# Antibody substitutions at the surface of a PIN-family toxin

The site poses a mixed chemical problem: exposed phenylalanines and leucines lie beside a glycine-rich turn that offers mostly backbone, with arginines around the rim. The target is a putative PIN-family toxin component of a toxin-antitoxin system from a Betaproteobacteria bacterium, and the binder is an antibody Fv.

Target: MRVVVDTNVMVSSFFGGPPRAVIDCWRRGEFTLCVSRPLVDEYVEVLQRLGVRKDLVRELLELWAAGYHVVFADATRPLRVVPADSDDNMLFECAVALKAKTIVTGDRAVRRVQRYMDIDVVTPTEFLKIHAK

Starting design: VH: EVKLVESGGGLVKPGGSLKLSCAASGFTFSKYSMSWIRQTPEKRLEWVATIYVESGAIYYPDSVKGRFTISKDNARNTLYLQMSSLRSGDTALYYCTRQDDFDLPLDVWGQGTTVTVSS VL: DVLMTQTPLSLPVSLGDQASISCRSSQSLEEGDGDIYLEWYLQKPGQSPKLLIYKVSDRASGVPDRFSGSGSGTDFTLKISRVEAEDLGVYYCFQHDITTRTFGSGTKLEIK

Structure prediction before any mutation:
């Protein structure tokens, strides 16, 4: 299953809660993380701004560079799923480019979309309920 | 039993320094994030500092940033607050608090230690 | 910075009455993960604050079901369906995210 993770969820995973549980699923290989260049750039920028230990950020980047349960979009096409915010649209642009089934986010404007084409938009808590075994 | 005990409070002049300690027992101290909360004479509760266990990140409000330093000594099960450049507005009862994850509440509080900044 | 405004500052009640305490934030408390981290603490005289409610509406262990929390966006409410003598003290709302934490000014619940 291919999944796009919003920056806020990715960075919150280093502080605990449902975001951590989602990323733990990825670390165990339970889904494939979908990323694009803009999304990775935002992840790194925000992780550094929040003061997350440099060795933890480096370990994450090393896993991605090694292709560990990750796929990269070489190019995306502009979309206007969320009219007021181009940064929110990059989640859908990445998901469409890589045929992801799910976007995990807590952003209310993105969640209001609920589903775009065949892509479901869910919170970390909703994602975990779907994948609880 | 889970317990936090603060110490090191006292009377100090403006511009002075003081180091508070919080002794923890009854839980695995190294696995928890910790905070300092203070209660002013007017009974307002104010956040002072947080140290996160996993990310290693430390945060302060602007009112104390650059003057206060939070630290954890996992070998001694002790949380510290080093205070410098103290002002009369820093007069308060200082609580040590425990938090599991960023999304969870302050579930354990100590009894507090009083800091009085007075000429 | 997020400001938390509590009303009323003092709430006199008779035992058995319903009590309602309001907490308003200066900006939405929606987090990037979809949850709201808003809590209610009770401080009885001479004691440290004690957790009552977290995540807006979840009761802490051992808290009676006469306490309920609700709200969204910027407006939050703590209700006590039937006030008992052990409920007296000062109630604080509290918001937190990864980087910031703010308490409300407090509401003193007292008997008429």
């Amino acid at each position: 299953m291919r999944v796009v993770v919003d920056t806020n969820v990715m960075v919150s995973s280093f502080f605990g809660g449902p975001p951590r549980a989602v990323i733990d699923c990825w670390r165990r290989g339970e889904f494939t993380l979908c990323v694009s260049r803009p999304l990775v750039d935002e992840y790194v920028e925000v992780l550094q701004r929040l003061g997350v230990r440099k060795d933890l950020v480096r370990e994450l980047l090393e896993l991605w560079a090694a292709g560990y349960h990750v796929v990269f979009a070489d190019a995306t096409r502009p979309l206007r799923v969320v009219p007021a915010d181009s940064d929110d649209n990059m989640l859908f642009e990445c998901a469409v480019a890589l045929k992801a089934k799910t976007i995990v986010t807590g952003d209310r404007a993105v969640r209001r979309v609920q589903r775009y084409m065949d892509i479901d938009v869910v919170t970390p808590t909703e994602f975990l309920k779907i994948h609880a075994k | 039993e889970v317990k936090l005990v603060e110490s090191g409070g006292g009377l100090v002049k403006p511009g002075g320094s003081l180091k508070l300690s919080c002794a923890a027992s009854g839980f695995t101290f190294s696995k928890y994030s910790m905070s300092w909360i203070r209660q002013t004479p007017e009974k307002r509760l104010e956040w002072v500092a947080t140290i996160y266990v996993e990310s290693g990140a430390i945060y302060y409000p602007d009112s104390v940033k650059g003057r206060f330093t939070i630290s954890k000594d996992n070998a001694r099960n002790t949380l510290y607050l080093q205070m410098s450049s103290l002002r009369s507005g820093d007069t308060a009862l200082y609580y040590c608090t425990r938090q599991d994850d960023f999304d969870l509440p302050l579930d354990v509080w100590g009894q507090g230690t009083t800091v009085t900044v007075s000429s | 910075d997020v400001l938390m405004t509590q009303t009323p500052l003092s709430l006199p009640v008779s035992l058995g009455d319903q009590a309602s305490i309001s907490c308003r934030s200066s900006q939405s408390l929606e987090e990037g993960d979809g949850d709201i981290y808003l809590e209610w603490y009770l401080q009885k005289p001479g004691q440290s604050p004690k957790l009552l409610i977290y995540k807006v509406s979840d009761r802490a262990s051992g808290v009676p079901d006469r306490f309920s929390g609700s709200g969204s966006g910027t407006d939050f409410t703590l209700k006590i369906s039937r006030v008992e003598a052990e409920d007296l003290g000062v109630y604080y709302c509290f918001q937190h995210d990864i980087t910031t934490r703010t308490f409300g000014s407090g509401t003193k619940l007292e008997i008429k």

All structures, and the direction of every binding change, are computed predictions that no measurement has confirmed. Numbering is sequential along each chain. Antibody residues and substitutions are marked VH or VL; unmarked residues belong to the target. Each step is compared with the working design, the best so far.

## CDR-H3, CDR-H2 and the light-chain edge

Step 1 combines VH Phe102Tyr and VL Glu30Arg. The phenylalanine packs against Ser12, Phe15 and Gly16 and makes a backbone hydrogen bond with Phe15; the glutamate grazes Arg108. Predicted stability is essentially unchanged, and the working design stays. The tyrosine preserves the ring's contacts, while the arginine rests against the like-charged Arg108.

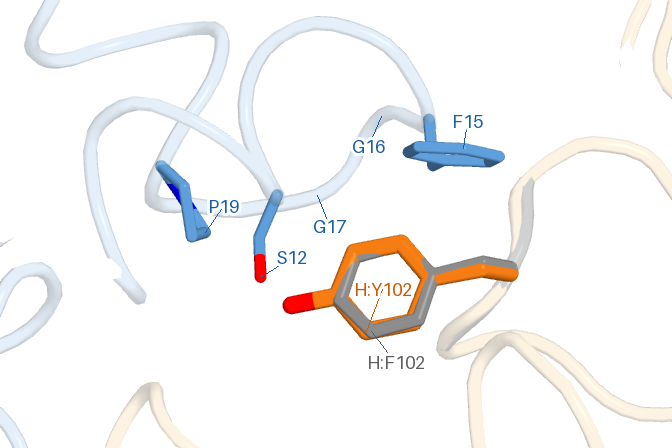
VH Phe102Tyr near Ser12, Phe15 and Gly16, with the old side chain gray, the new one orange and target residues blue. Here and below, any dashes link polar atoms that lie close in one sampled model; the text goes by what most predictions agree on, which may be fewer bonds.

Step 2 replaces two glycines through VH Gly56Gln and VL Gly34Thr. The first lightly touches Arg53, the second Gly106 and Arg111. The pair is predicted to destabilize the complex severely, and no reliable pose emerges. Either loop may need glycine's small size or backbone freedom.

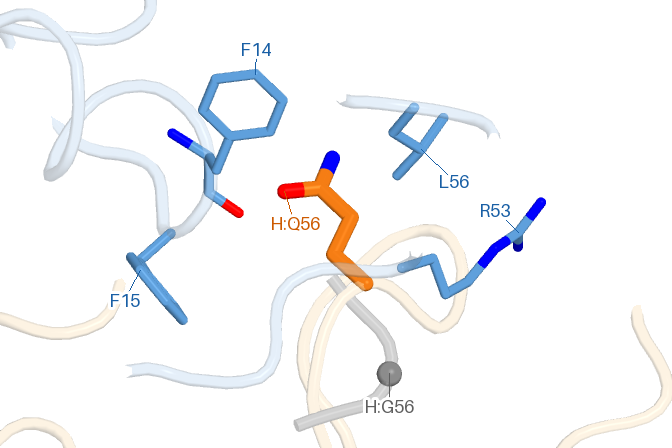
VH Gly56Gln near Phe14, Phe15, Arg53 and Leu56.

Step 3 introduces VH Val53Pro and VH Glu54Tyr. The valine has no steady target contact, whereas the glutamate packs and forms a salt bridge with Arg20. These substitutions are predicted to stabilize the complex, and both enter the working design. The tyrosine lies on Phe14 and Leu56, where burying nonpolar surface may outweigh an exposed ion pair. The proline makes no steady contact but could help by stiffening the loop.

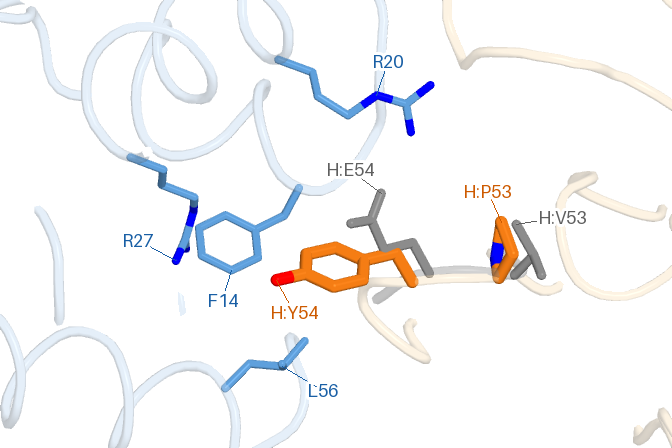
VH Glu54Tyr and VH Val53Pro with Phe14, Arg20, Arg27 and Leu56.

In step 4, VH Tyr54Asp replaces that tyrosine, and VH Ser55Phe replaces a serine that sits against Phe14, Phe15 and Val52 and bonds backbone to backbone with Arg53. Strong destabilization is predicted, with no dependable pose. Aspartate plausibly suits the nonpolar patch poorly, and phenylalanine may crowd the serine's niche.

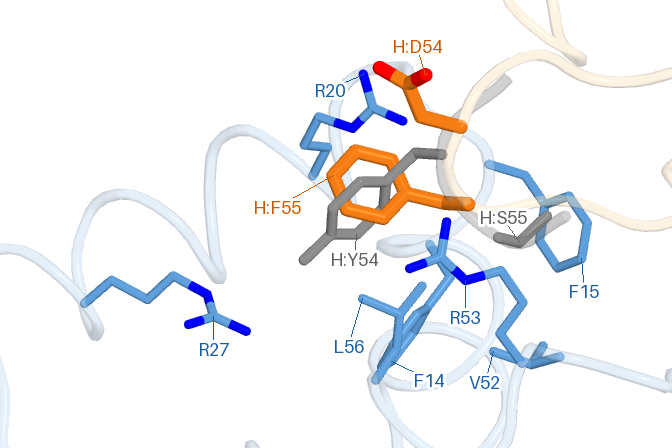
VH Ser55Phe and VH Tyr54Asp near Phe14, Phe15, Val52, Arg53 and Leu56.

Step 5 pairs VH Tyr52Asp, at a ring packed on Phe15, with VL Thr99Ile, at a residue skimming Leu50. The complex is predicted to be far less stable and cannot be modelled with confidence. Placing a charge against Phe15 is a likely cost, although the isoleucine may contribute.

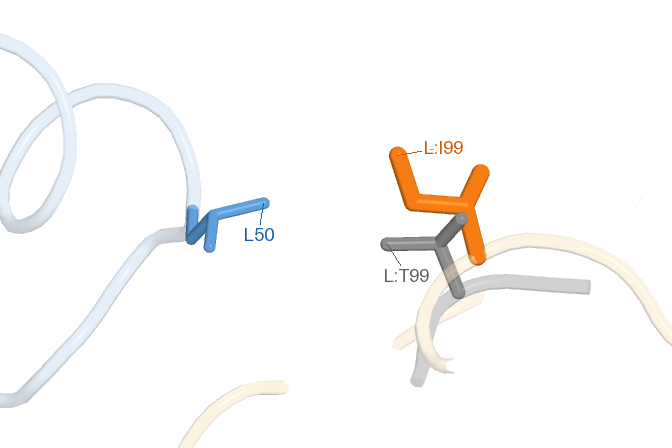
VL Thr99Ile near Leu50, with the variant superposed on the earlier pose.

## The Phe15 patch and the Arg108 rim

Step 6 makes VH Phe102Leu, at the ring against Ser12, Phe15 and Gly16, and VL Glu30Leu, at a glutamate now paired with Arg108. This is predicted to destabilize the complex. VH Leu102 still packs on Phe15 and Gly16 but loses Ser12 and the backbone bond, and VL Leu30 merely packs on Arg108. VH Asp101 also loses its salt bridge to Arg20. A new backbone bond between VL Gly32 and Gly106 apparently does not compensate.

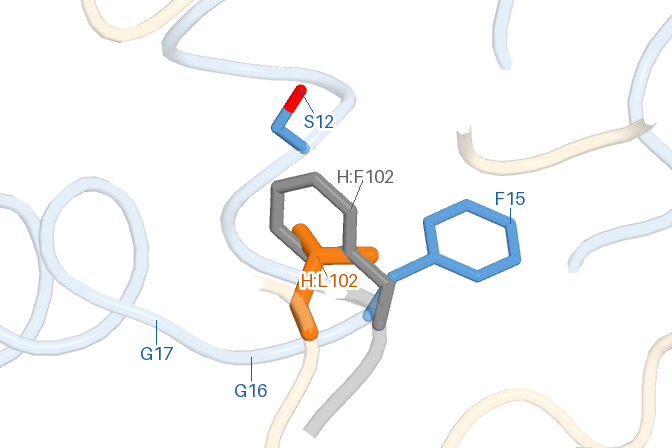
VH Phe102Leu beside Ser12, Phe15, Gly16 and Gly17.

Step 7 applies VH Asp103Glu and VL Asp33Lys to aspartates that brush Gly17 and Pro18, and Gly106, respectively. The predicted effect is destabilizing. The glutamate finds no steady partner, while the lysine forms salt bridges with Asp85 and Asp88. However, the pose shifts, taking VH Tyr54 off Leu56 and VH Ser55 off Phe15 and Val52. The new ion pairs may come at the expense of CDR-H2 packing.

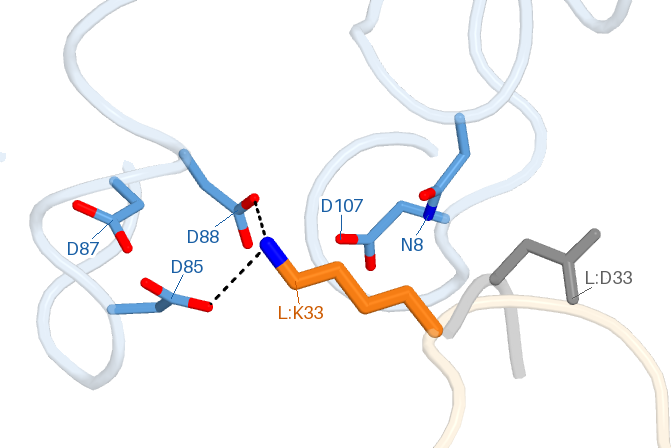
VL Asp33Lys near Asp85, Asp88 and Asp107, with the old binder superposed on the new pose.

Step 8 joins VH Gly56Ala, in light contact with Gly51 and Arg53, to VH Phe102Ile, at the ring beside Phe15. Together they are predicted to destabilize the complex greatly. The alanine gains Phe14 packing and a backbone bond with Arg53, but the isoleucine only grazes Phe15, and a shifted pose pulls VH Tyr54 from Phe14 and Leu56. Either added methyl bulk or β-branching could disturb the fit.

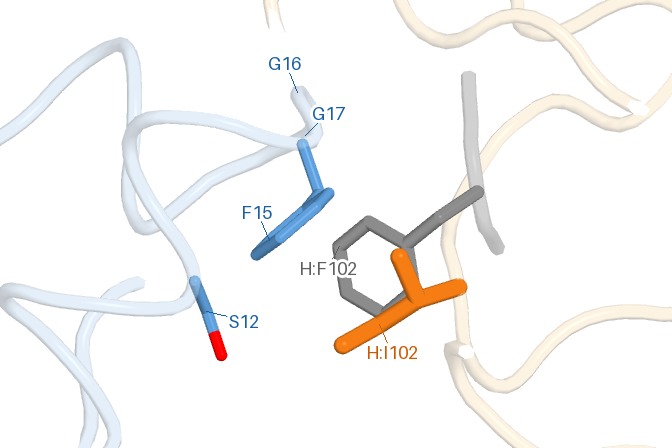
VH Phe102Ile beside Ser12, Phe15, Gly16 and Gly17.

Step 9 alters two aromatic residues: VH Tyr54Ile on Phe14 and Leu56, and VH Phe102Trp on Ser12, Phe15 and Gly16. A large loss of stability is predicted, and the pose is uncertain. Isoleucine may lack the tyrosine's reach, or the indole may be too large.

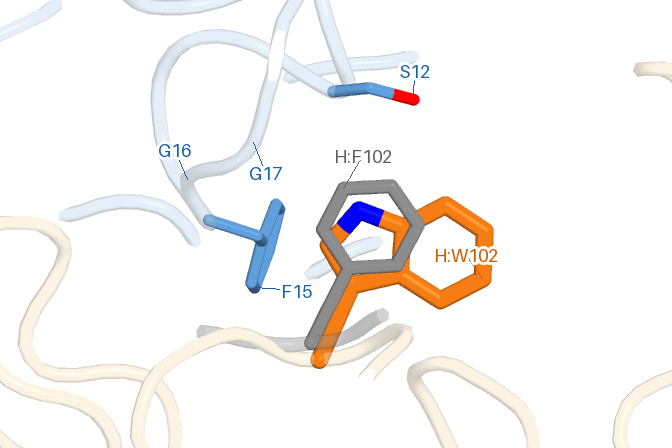
VH Phe102Trp near Ser12, Phe15, Gly16 and Gly17.

Step 10 brings VH Ala57Thr, at a methyl group against Phe15, and VL Glu30Lys, at the partner of Arg108. The pair is predicted to destabilize the complex. The threonine keeps Phe15, the lysine has no steady contact, and the pose moves, costing CDR-H2 its packing on Leu56 and Val52. Since step 1 tolerates a positive charge at VL position 30, the threonine's bulk may matter.

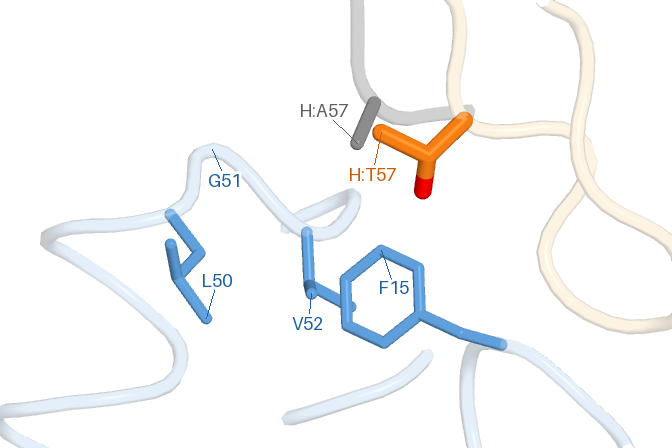
VH Ala57Thr near Phe15, Leu50, Gly51 and Val52.

In step 11, VH Tyr54Gly removes the ring from Phe14 and Leu56. VH Asp101Trp replaces a residue that packs on Gly16, hydrogen-bonds to the Gly17 backbone and pairs with Arg20. Severe destabilization is predicted, leaving no credible pose. Both nonpolar packing and a polar anchor are probably lost.

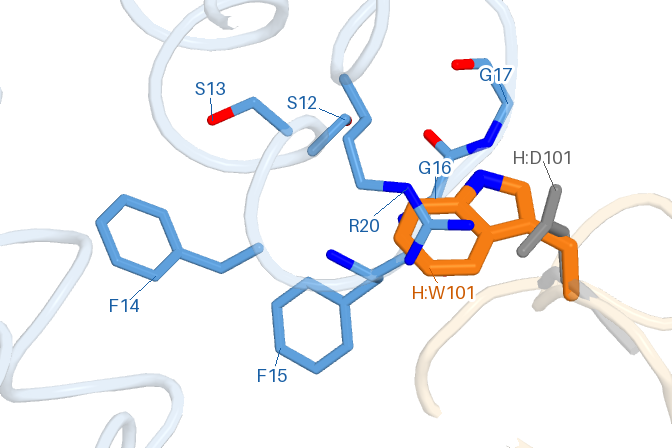
VH Asp101Trp near Gly16, Gly17 and Arg20, with the variant superposed on the earlier pose.

Step 12 repeats VH Tyr54Gly alongside VH Tyr52Phe, at the ring on Phe15. This too is predicted to destabilize the complex, though less sharply. The phenylalanine retains Phe15, while the glycine offers only a backbone hydrogen bond to Arg53, probably a poor exchange for ring packing. The milder result suggests that the tryptophan adds to the damage in step 11.

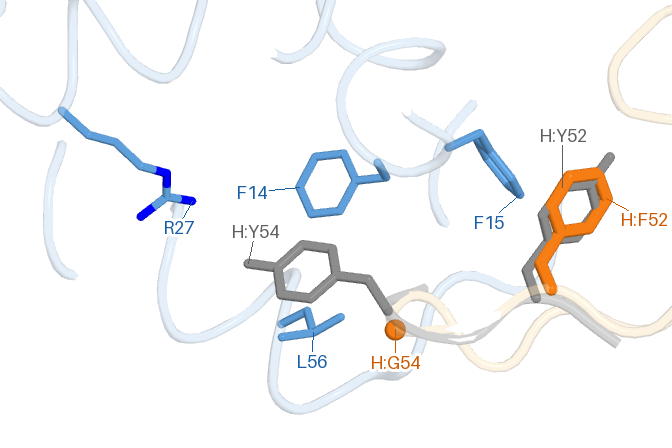
VH Tyr54Gly and VH Tyr52Phe with Phe14, Phe15 and Leu56.

Step 13 installs VL Gly32Tyr, at a glycine skirting Gly106 and Asp107, and VL Ile98Tyr, at a side chain packed on Ser12 and Phe15. The complex is predicted to be strongly destabilized, with no trustworthy pose. One or both rings may lack room.

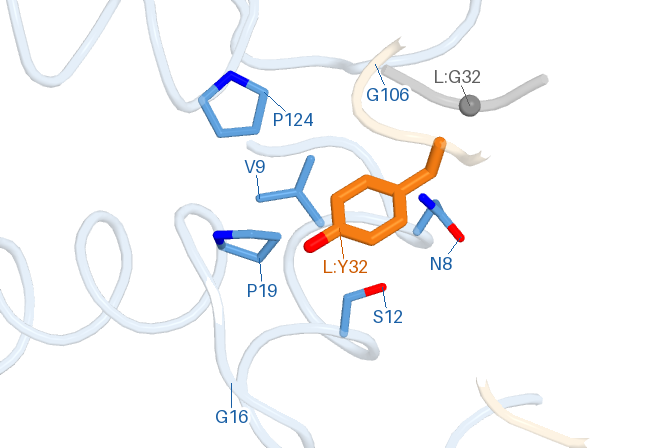
VL Gly32Tyr near Asn8, Ser12 and Gly106, with the variant superposed on the earlier pose.

## The Gly16–Pro18 turn and its surroundings

Step 14 combines VH Phe102Asp, at the ring on Ser12, Phe15 and Gly16, with VH Pro105Lys, at a residue without steady target contact. The pair is predicted to stabilize the complex and is carried forward. The aspartate only brushes Gly17 and Pro18, and the lysine has no steady partner, so their own contacts do not explain the gain. CDR-H3 seems to rearrange, perhaps freed by losing the proline: VH Leu104 now packs on Gly16 and Gly17, and VH Asp101 bonds backbone to backbone with Gly17.

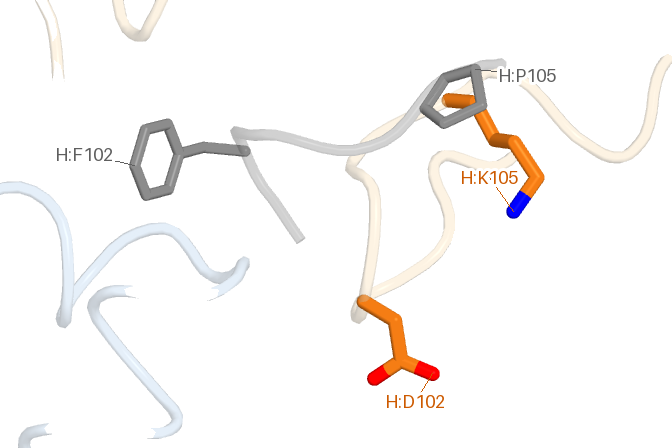
VH Phe102Asp and VH Pro105Lys, with the old binder superposed on the new pose and no target residue close enough to draw.

Step 15 makes VH Asp100Asn, which replaces a residue with no steady contact, and VH Asp102Tyr, at the aspartate near Gly17 and Pro18. Stabilization is predicted, and the working design takes both. The tyrosine packs on Gly17, Pro18 and Leu128, a different surface from the one it meets in step 1; the asparagine gains no steady contact. Aromatic rings stack well on proline, which may outweigh losing the VH Asp101 salt bridge to Arg20 and a VL Gly32 hydrogen bond to Asn8.

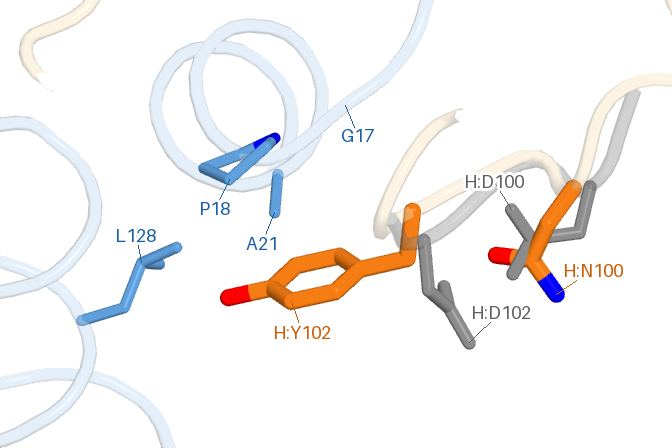
VH Asp102Tyr and VH Asp100Asn with Gly17, Pro18, Ala21 and Leu128.

Step 16 introduces VH Tyr102Arg, at that ring, and VL Gly32Ile, at a glycine loosely touching Asn8, Gly106 and Asp107. These are predicted to destabilize the complex. Both new residues only graze the target, and VL Glu30 loses its Arg108 salt bridge as VL Glu31 gains one with Arg111. Lost ring packing is a plausible cause.

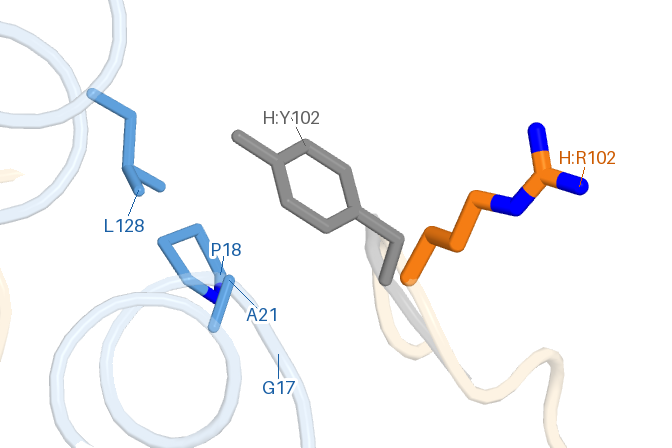
VH Tyr102Arg near Gly17, Pro18, Ala21 and Leu128.

Step 17 pairs VH Ser33Trp, at a serine just reaching Phe15, with VH Ser55Phe, at the serine nestled against Phe14, Phe15 and Val52. The prediction is a large destabilization. The tryptophan packs on Phe15 and hydrogen-bonds to its backbone. The phenylalanine reaches Phe14 and Leu56 but gives up the Arg53 backbone bond, and VH Ala57 leaves Phe15. As in step 4, bulk may keep CDR-H2 from seating closely.

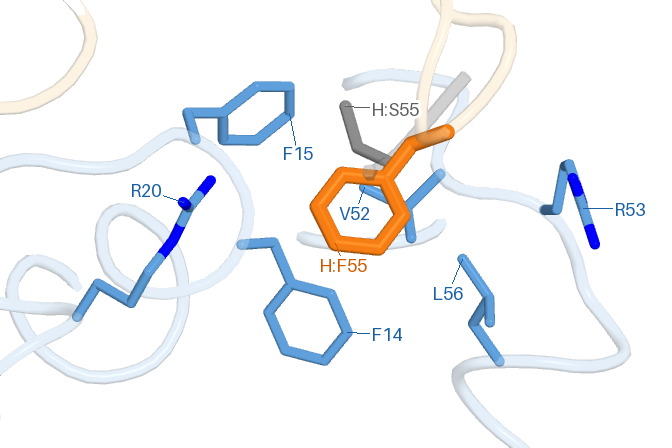
VH Ser55Phe near Phe14, Phe15, Val52, Arg53 and Leu56.

## The assembled interface

The best design is that of step 15, carrying VH Val53Pro, Glu54Tyr, Asp100Asn, Phe102Tyr and Pro105Lys. Its interface is confidently modelled, and its complex is predicted to be much more stable than the starting one.

Final design: VH: EVKLVESGGGLVKPGGSLKLSCAASGFTFSKYSMSWIRQTPEKRLEWVATIYPYSGAIYYPDSVKGRFTISKDNARNTLYLQMSSLRSGDTALYYCTRQNDYDLKLDVWGQGTTVTVSS VL: DVLMTQTPLSLPVSLGDQASISCRSSQSLEEGDGDIYLEWYLQKPGQSPKLLIYKVSDRASGVPDRFSGSGSGTDFTLKISRVEAEDLGVYYCFQHDITTRTFGSGTKLEIK

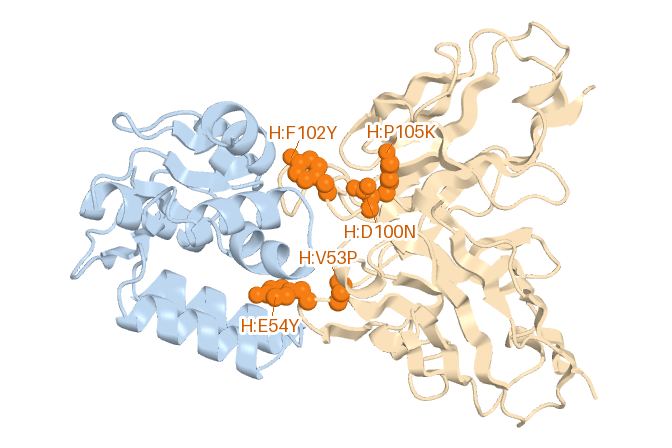
The final complex, with the target pale blue, the binder pale orange and side chains that differ from the start as orange spheres.

The predictions favor surrounding Phe15 with an aromatic ring at VH position 52, the small VH Ser55 and VH Ala57, and the aliphatic VL Ile98. Tyrosine is favored at VH position 54, over Phe14 and Leu56, and at VH position 102, over Pro18 and Leu128, once CDR-H3 places VH Leu104 on the glycine turn. Hydrogen bonds from VH Ser55, VH Tyr59 and VH Asp101 hold the backbone of Arg53, Leu50 and Gly17, respectively, and VL Glu30 pairs with Arg108.

The predictions disfavor enlarging VH Ser55, VH Gly56, VH Asp101 or the CDR-L1 glycines, removing the CDR-H2 rings, and gaining salt bridges at the cost of nonpolar packing. Because every step changes two residues, these preferences remain inferences for any single position.